A phenylalanine on a strand of the target, met by a loop and a helix of the binder at once, marks the site considered here. The target is an N-acetyltransferase domain-containing protein from Bacillales, and its partner is a 76-residue minibinder. All structures and binding outcomes are computed predictions, not measurements.

Target sequence: MTEALTIRSLTTTTELEEVRALESRVWGKEEATPVHQTLTAVKNGGLVLGAFLNEKLIGFQYSFPGFDGTCVYLCSHILAVDPAYRSMGIGAKLKHAQRQESKKIGYSYISWTYDPLESANGYLNIGKLGAVCSTYIENCYGDMNDPLNADLPSDRFVVEWASSEDTKRAQLLYTPDQIMDASLIQWTLTNEGFPSVTDIDEKLLDHDVVSVAIPSAFQQMKEASPSLALDWRMRTRHVFQTCFAKGFEVTDFMKYPESSAPVHFYILTKKEVQK

Starting binder sequence: DDWDDDDFSDDGRGRGYDRSPHPPLPPDVMERFLRYLIRQRPDIDEEYLDFIIQQFAPPEDRQEHDDFVRNYFASR

Modelled complex:
């Protein structure tokens, strides 16, 4: 027996208590999902996947049914990996196991939300997993009085990830220069080394492919300059909403080629008109 | 290509740490969702429907949906 890592579906109270314990270690006890909730979800079309290293639970993924007005999809709710086991690819393995189970259960796609200005999540969700986005939700929590992140609207991308692996996109062939030249957002560096928006070039929306620059270190920007972070939020809100209203979809993500890059890029392509 | 997440600076939350509410459903769409779930699983738990309402209905609509669920289970 040489295989150390296994991923399997969890359904029993004992297994789901291990999940709650791990979630408590990752985000604290008050944030952990009650066992009654996960137990009820797995009975009713939901899914909890556990990643085990030598019988130790080191990561999990929790999902349940959602509805888009026409189709029931798998709503991806929580992905967590034990901090001691970072850089082992556990998150990606859990997502791919989720996709396989979603297909087996009969969901046609998986959907979740994330903050589009969190570039690491953009890279993972769009660039690595191949999820796509054409839906923007502004200010999901309303005007926030969050003590730690006060006054920044909680805007989100709603992404979709097909359950079938047969939906692999054709490789988009762009040079970094082409993507940078296609950016709807122009920027310059502040004295502190953060990007600051200088212009928005909506004329580029006449093309079939555009890009949108976003900060590479948005959490650091929020701490250092809340006003700069708010400007990026409001400017990118306008740009993404305009793109989606004109039929564009986020389909790819490009990391800027240099290792200390101030921005990265979403790549948006015009949705094909139906047959 | 390599699909692991070695390229990420992971603070231990992973990609699922976004705990934002899922997009809210209009009342008529929410009722269609509840009816669909009931038709697919006639023995569905009332608690699960309550949970779904909490995830997908804005607070101002919840009483309407709670009443729908209660009436369904009372009529069985």
């Amino acid at each position: 027996m040489t295989e150390a890592l296994t991923i399997r579906s969890l359904t029993t109270t004992t297994e789901l208590e291990e999940v709650r314990a791990l979630e408590s270690r990752v985000w604290g006890k008050e944030e952990a999902t009650p066992v009654h909730q996960t137990l009820t979800a797995v009975k009713n079309g939901g899914l909890v996947l556990g990643a085990f290293l030598n019988e130790k639970l080191i990561g999990f993924q929790y999902s349940f049914p959602g509805f888009d007005g026409t189709c029931v999809y798998l709503c991806s709710h929580i992905l967590a990996v034990d901090p001691a086991y970072r850089s082992m690819g556990i998150g990606a393995k859990l997502k791919h196991a989720q996709r396989q189970e979603s297909k087996k259960i009969g969901y046609s796609y998986i959907s979740w939300t994330y903050d589009p200005l969190e570039s690491a999540n953009g890279y993972l969700n769009i660039g690595k997993l191949g999820a796509v986005c054409s839906t923007y939700i502004e200010n999901c929590y309303g005007d926030m009085n969050d003590p730690l992140n006060a006054d920044l609207p909680s805007d989100r991308f709603v992404v979709e990830w097909a359950s079938s692996e047969d939906t692999k996109r054709a490789q988009l062939l762009y040079t970094p220069d082409q993507i940078m030249d296609a950016s709807l957002i122009q920027w310059t560096l502040t004295n502190e080394g953060f990007p600051s928006v200088t212009d928005i070039d909506e004329k580029l929306l006449d093309h079939d492919v555009v890009s949108v620059a976003i900060p590479s270190a948005f959490q650091q920007m929020k701490e250092a300059s809340p006003s700069l972070a708010l400007d990026w939020r409001m400017r990118t809100r306008h740009v993404f909403q305009t793109c989606f209203a004109k039929g564009f979809e986020v389909t790819d993500f490009m990391k800027y080629p240099e290792s200390s890059a101030p921005v990265h890029f979403y790549i948006l392509t015009k949705k094909e008109v139906q047959k | 290509d390599d699909w692991d997440d070695d390229d990420f600076s992971d603070d231990g939350r992973g990609r699922g740490y976004d705990r934002s509410p899922h997009p809210p459903l209009p009342p008529d769409v929410m009722e269609r969702f509840l009816r669909y779930l009931i038709r697919q699983r006639p023995d569905i738990d009332e608690e699960y429907l309550d949970f779904i309402i909490q995830q997908f209905a804005p607070p101002e609509d919840r009483q309407e949906h709670d009443d729908f669920v209660r009436n369904y289970f009372a009529s069985r």

That phenylalanine, F64, contacts binder residues H22, F51, Q55 and F56. The binder's first helix lies against target P65 to F67, and its second reaches a target helix bearing H36 to A41. Each mutant is built on and compared with the reference, the best design up to that point. All substitutions are in the binder.

## Mutant F51→L

Here F51→L is examined, and predicted binding is diminished. From the second helix, F51 rests against target Q37 and F64, whereas leucine reaches only Q37. The loss of ring-to-ring packing is a likely cause.

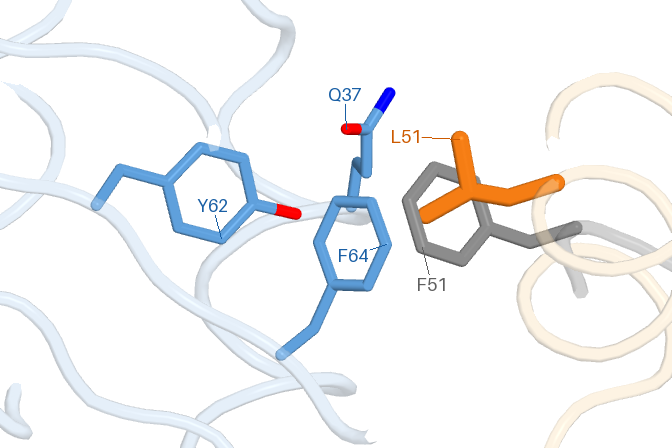
F51→L beside target Q37, Y62 and F64, with the old side chain gray, the new one orange and target residues blue. Only one of the repeated predictions is pictured each time, with dashes for its possible hydrogen bonds; only those that persist from model to model count as bonds in the text.

## Mutant I44→S + D45→T

Variant I44→S + D45→T shows essentially no change in computed affinity. In the loop before the second helix, serine only grazes target N44, against which isoleucine packs, and threonine gives up the faint contacts of D45 with target T40 and N44. Binder R41 also loses its hydrogen bonds to the target, so these interactions appear dispensable.

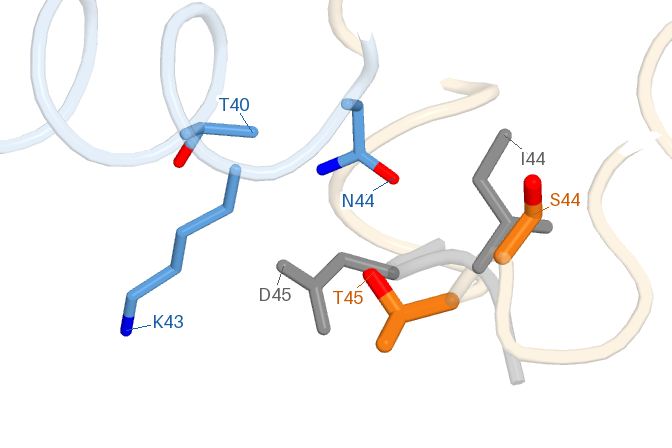
I44→S + D45→T near target T40, K43 and N44.

## Mutant Y48→Q

Per the model, Y48→Q probably lowers affinity. Y48, in the second helix, lies against target T40, A41 and N44. Glutamine retains T40 and N44 but trades packing on A41 for a hydrogen bond to its backbone, apparently a poor exchange for a broad aromatic face.

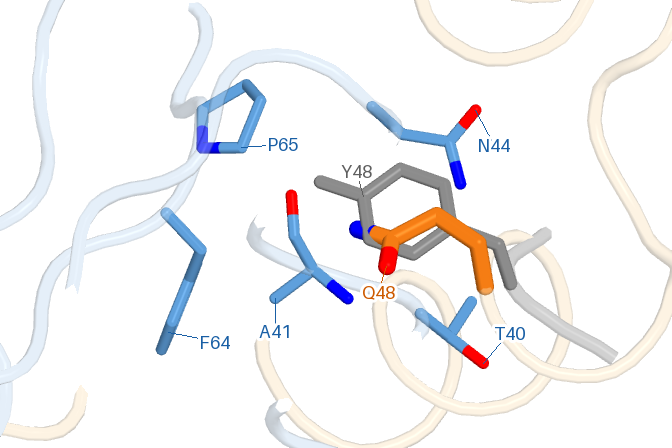
Y48→Q among target T40, A41, N44, F64 and P65.

## Mutant G16→R + F51→Y

With the reference as the baseline, G16→R + F51→Y sharply lowers predicted affinity. The loop glycine brushes target W27 and L79, while arginine finds no stable partner; tyrosine preserves the packing of F51 against target Q37 and F64. These contacts do not explain so large a loss. The loop may need glycine's flexibility, or the added hydroxyl may be costly to bury.

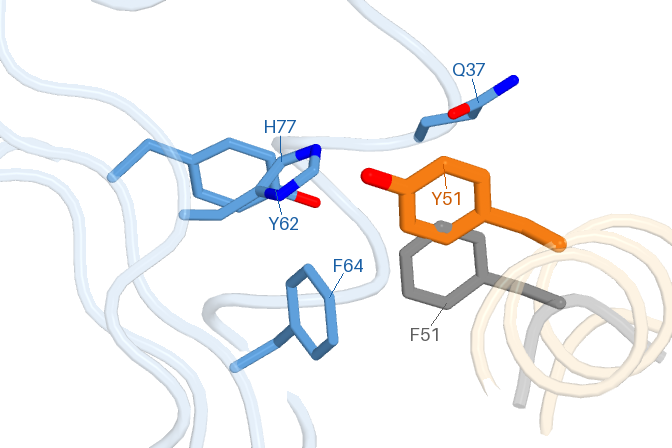
F51→Y with target Q37, Y62, F64 and H77.

## Mutant D10→Y + Y48→T

The prediction marks D10→Y + Y48→T as probably a far worse binder. Loop position 10 goes from no lasting contact to a glancing one with target D115 and R156. T48 contacts and hydrogen-bonds to target N44 but abandons T40 and A41. As with glutamine, removing the ring seems harmful, although D10→Y may share responsibility.

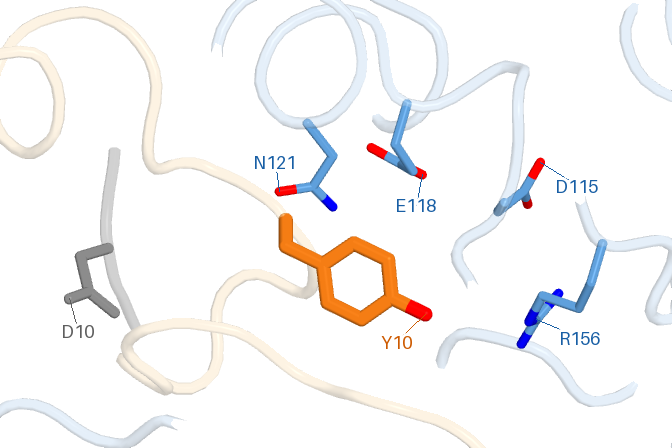
D10→Y near target D115, E118, N121 and R156, with the old binder superposed on the new pose.

## Mutant Y48→F

Carrying Y48→F, the design is predicted to bind more strongly than the reference. Phenylalanine keeps target T40, A41 and N44 and adds P65, suggesting that this patch prefers a wholly nonpolar ring. The hydrogen bond from binder R41 to target N44 disappears, as it does with Q48 and T48, so it does not track the outcome. This mutant becomes the reference.

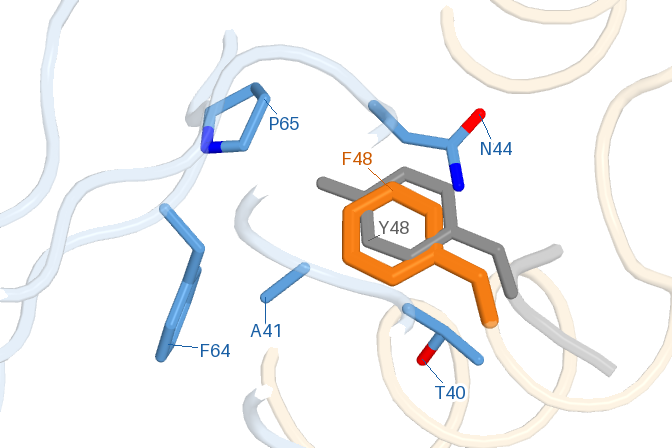
Y48→F among target T40, A41, N44, F64 and P65.

## Mutant V29→Q

Here V29→Q is examined, and modelled binding is largely unaffected. Both side chains lean from the first helix onto target F67, and glutamine also reaches G69. Binder L25 gains contact with F67, while binder H22 loses its packing against target H77. These shifts bring no evident net benefit, and valine stays.

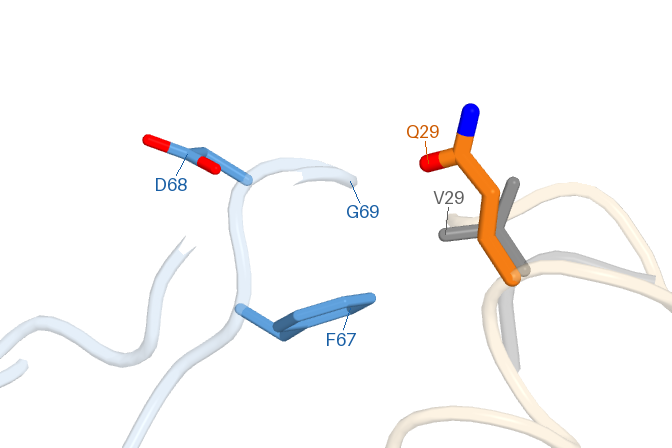
V29→Q beside target F67, D68 and G69.

## Mutant F33→I + R41→S

Variant F33→I + R41→S shows a large loss in predicted affinity. In the reference, F33 of the first helix covers target P65, G66, F67 and V72, while loop residue R41 touches target N44 and hydrogen-bonds to the K43 backbone. The mutant cannot be placed reliably on the target, so its contacts are unknown. Losing the ring is the likelier cause, since the R41 hydrogen bonds appear dispensable, but neither substitution is tested alone.

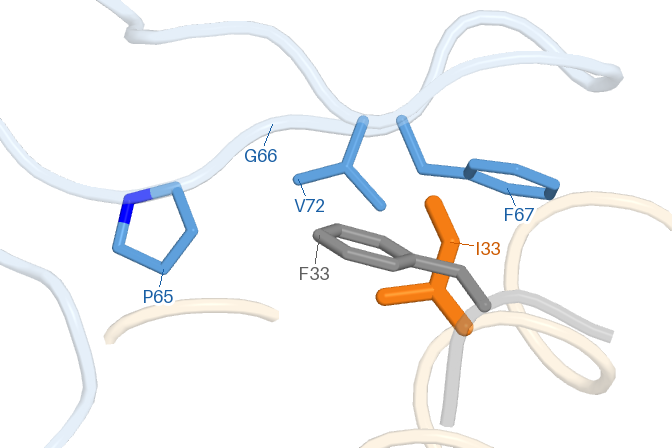
F33→I with target P65, G66, F67 and V72.

## Mutant P21→V + I44→Y

According to the model, P21→V + I44→Y probably weakens binding. Valine keeps proline's backbone hydrogen bond to target T113 and adds packing against C140 and Y141. Tyrosine keeps isoleucine's contact with target N44 and adds a hydrogen bond to its backbone. These gains in the two loops leave the decline unexplained, though the loss of proline's rigidity may matter.

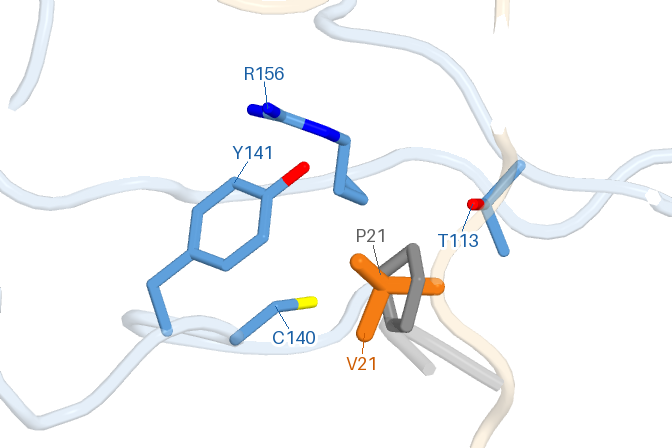
P21→V near target T113, C140, Y141 and R156.

## Mutant S9→G + R15→Y

Relative to the reference, S9→G + R15→Y keeps computed affinity near baseline. Neither original loop residue engages the target steadily. Both replacements skim target R86, and tyrosine also skims W27, presumably too lightly to matter. Binder R19 gains a salt bridge to target E31, but the reference stands.

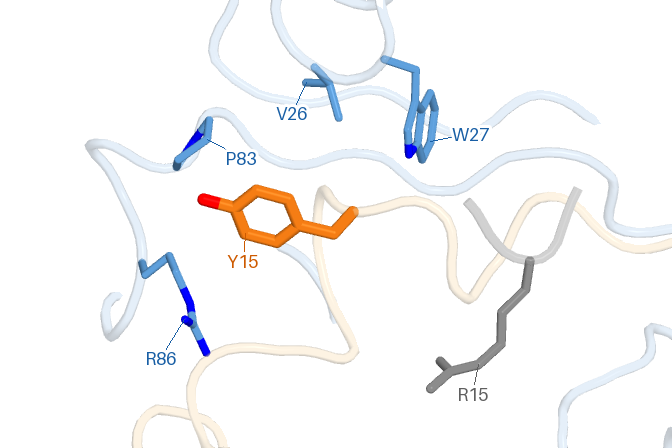
R15→Y near target V26, W27, P83 and R86, with the old binder superposed on the new pose.

## Mutant Y17→L

The prediction marks Y17→L as probably neutral. In the reference, this strand tyrosine only grazes target I78, and leucine makes no persistent contact. There seems to be little to lose in this pose, and the substitution is not retained.

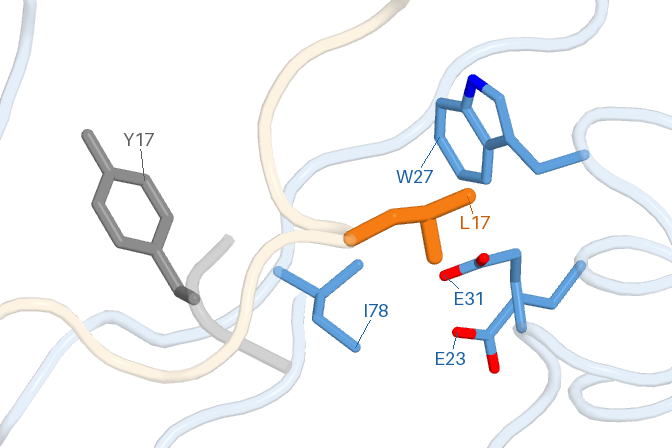
Y17→L near target E23, W27, E31 and I78, with the old binder superposed on the new pose.

## Mutant P21→H + H22→M

Carrying P21→H + H22→M, the design is expected to bind more tightly than the reference. In the loop after the strand, H21 keeps the backbone hydrogen bond to target T113, adds another to Y141, and packs against H77 and Y141. Binder H22 contacts target C75 and hydrogen-bonds to H77; M22 leaves H77 and lies across Y73, C75, S111, W112 and T113. Flexible, nonpolar methionine plausibly fits these strands better while H21 takes over the H77 contact, but credit belongs to the pair. Both are carried forward.

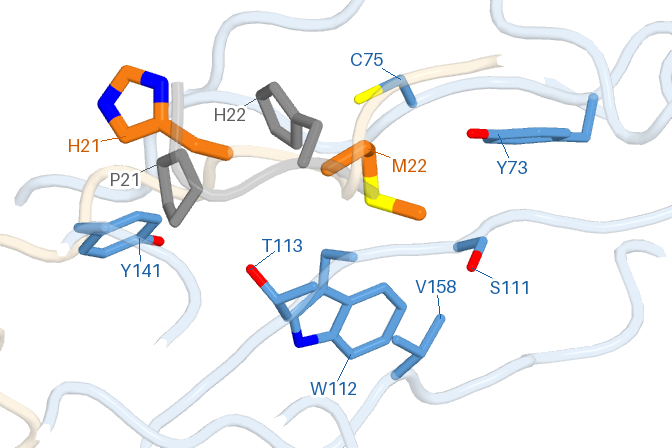
P21→H + H22→M with target Y73, C75, S111, W112, T113, Y141 and V158.

## Mutant R41→H

Here R41→H is examined, and predicted binding is about the same. Histidine rests on target N44, as arginine does, and adds a hydrogen bond to its backbone. Polar contacts from this loop again seem to count for little, perhaps because water competes for them. Arginine stays.

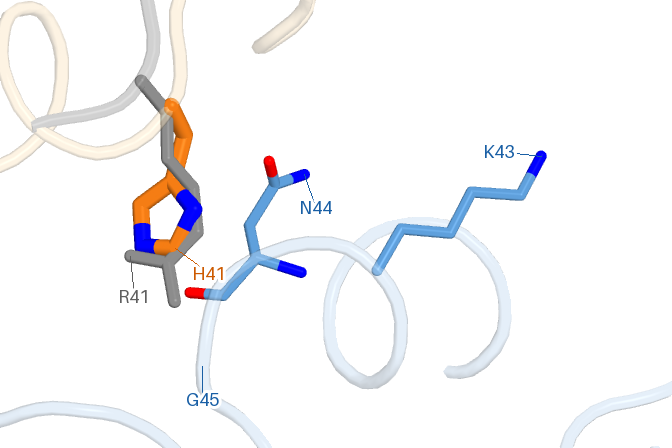
R41→H beside target K43, N44 and G45.

## Mutant F8→L + S9→N

Variant F8→L + S9→N shows no appreciable change in modelled affinity. In this loop, leucine preserves the packing of F8 against target L79, N121 and L124, losing V81, so a smaller hydrophobe appears adequate. Position 9 hydrogen-bonds to target N121 through its backbone with either side chain. The reference is unchanged.

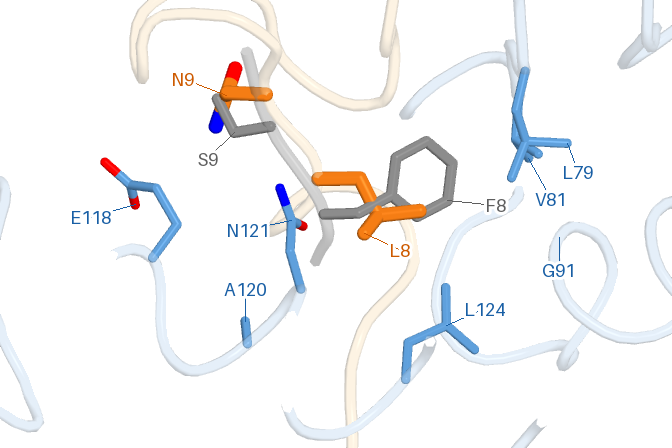
F8→L + S9→N with target L79, V81, N121 and L124.

## The resulting interface

The best design carries P21→H + H22→M + Y48→F. It is predicted to bind far better than the start, with a confidently modelled interface.

Final binder sequence: DDWDDDDFSDDGRGRGYDRSHMPPLPPDVMERFLRYLIRQRPDIDEEFLDFIIQQFAPPEDRQEHDDFVRNYFASR

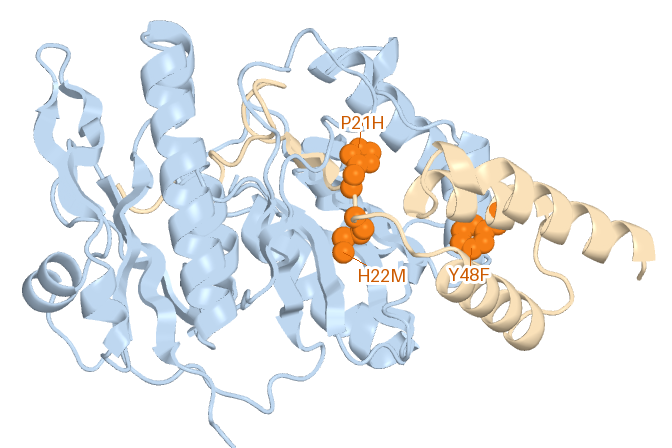
The whole final complex, with the target pale blue, the binder pale orange and the side chains that differ from the start as orange spheres.

The predictions favor aromatic packing from the binder's helices. Phenylalanine is the best residue tried at position 48, against target T40, A41, N44 and P65, and at 51, against Q37 and F64; it is probably also wanted at 33, over P65 to F67. They further favor H21 and M22 together, the first against target H77 and Y141, the second across the strands bearing C75 and W112.

In the final model, binder D18 and S20 pair through their backbones with target L79 and H77, binder R19 forms salt bridges with target E23 and E31, and binder F56 packs against target F64, although no substitution tests these positions. Binder positions 8, 9, 15, 17, 29, 41, 44 and 45 each tolerate at least one change. The predictions disfavor smaller or more polar replacements for the helical phenylalanines, and give little reason to pursue extra hydrogen bonds around target N44.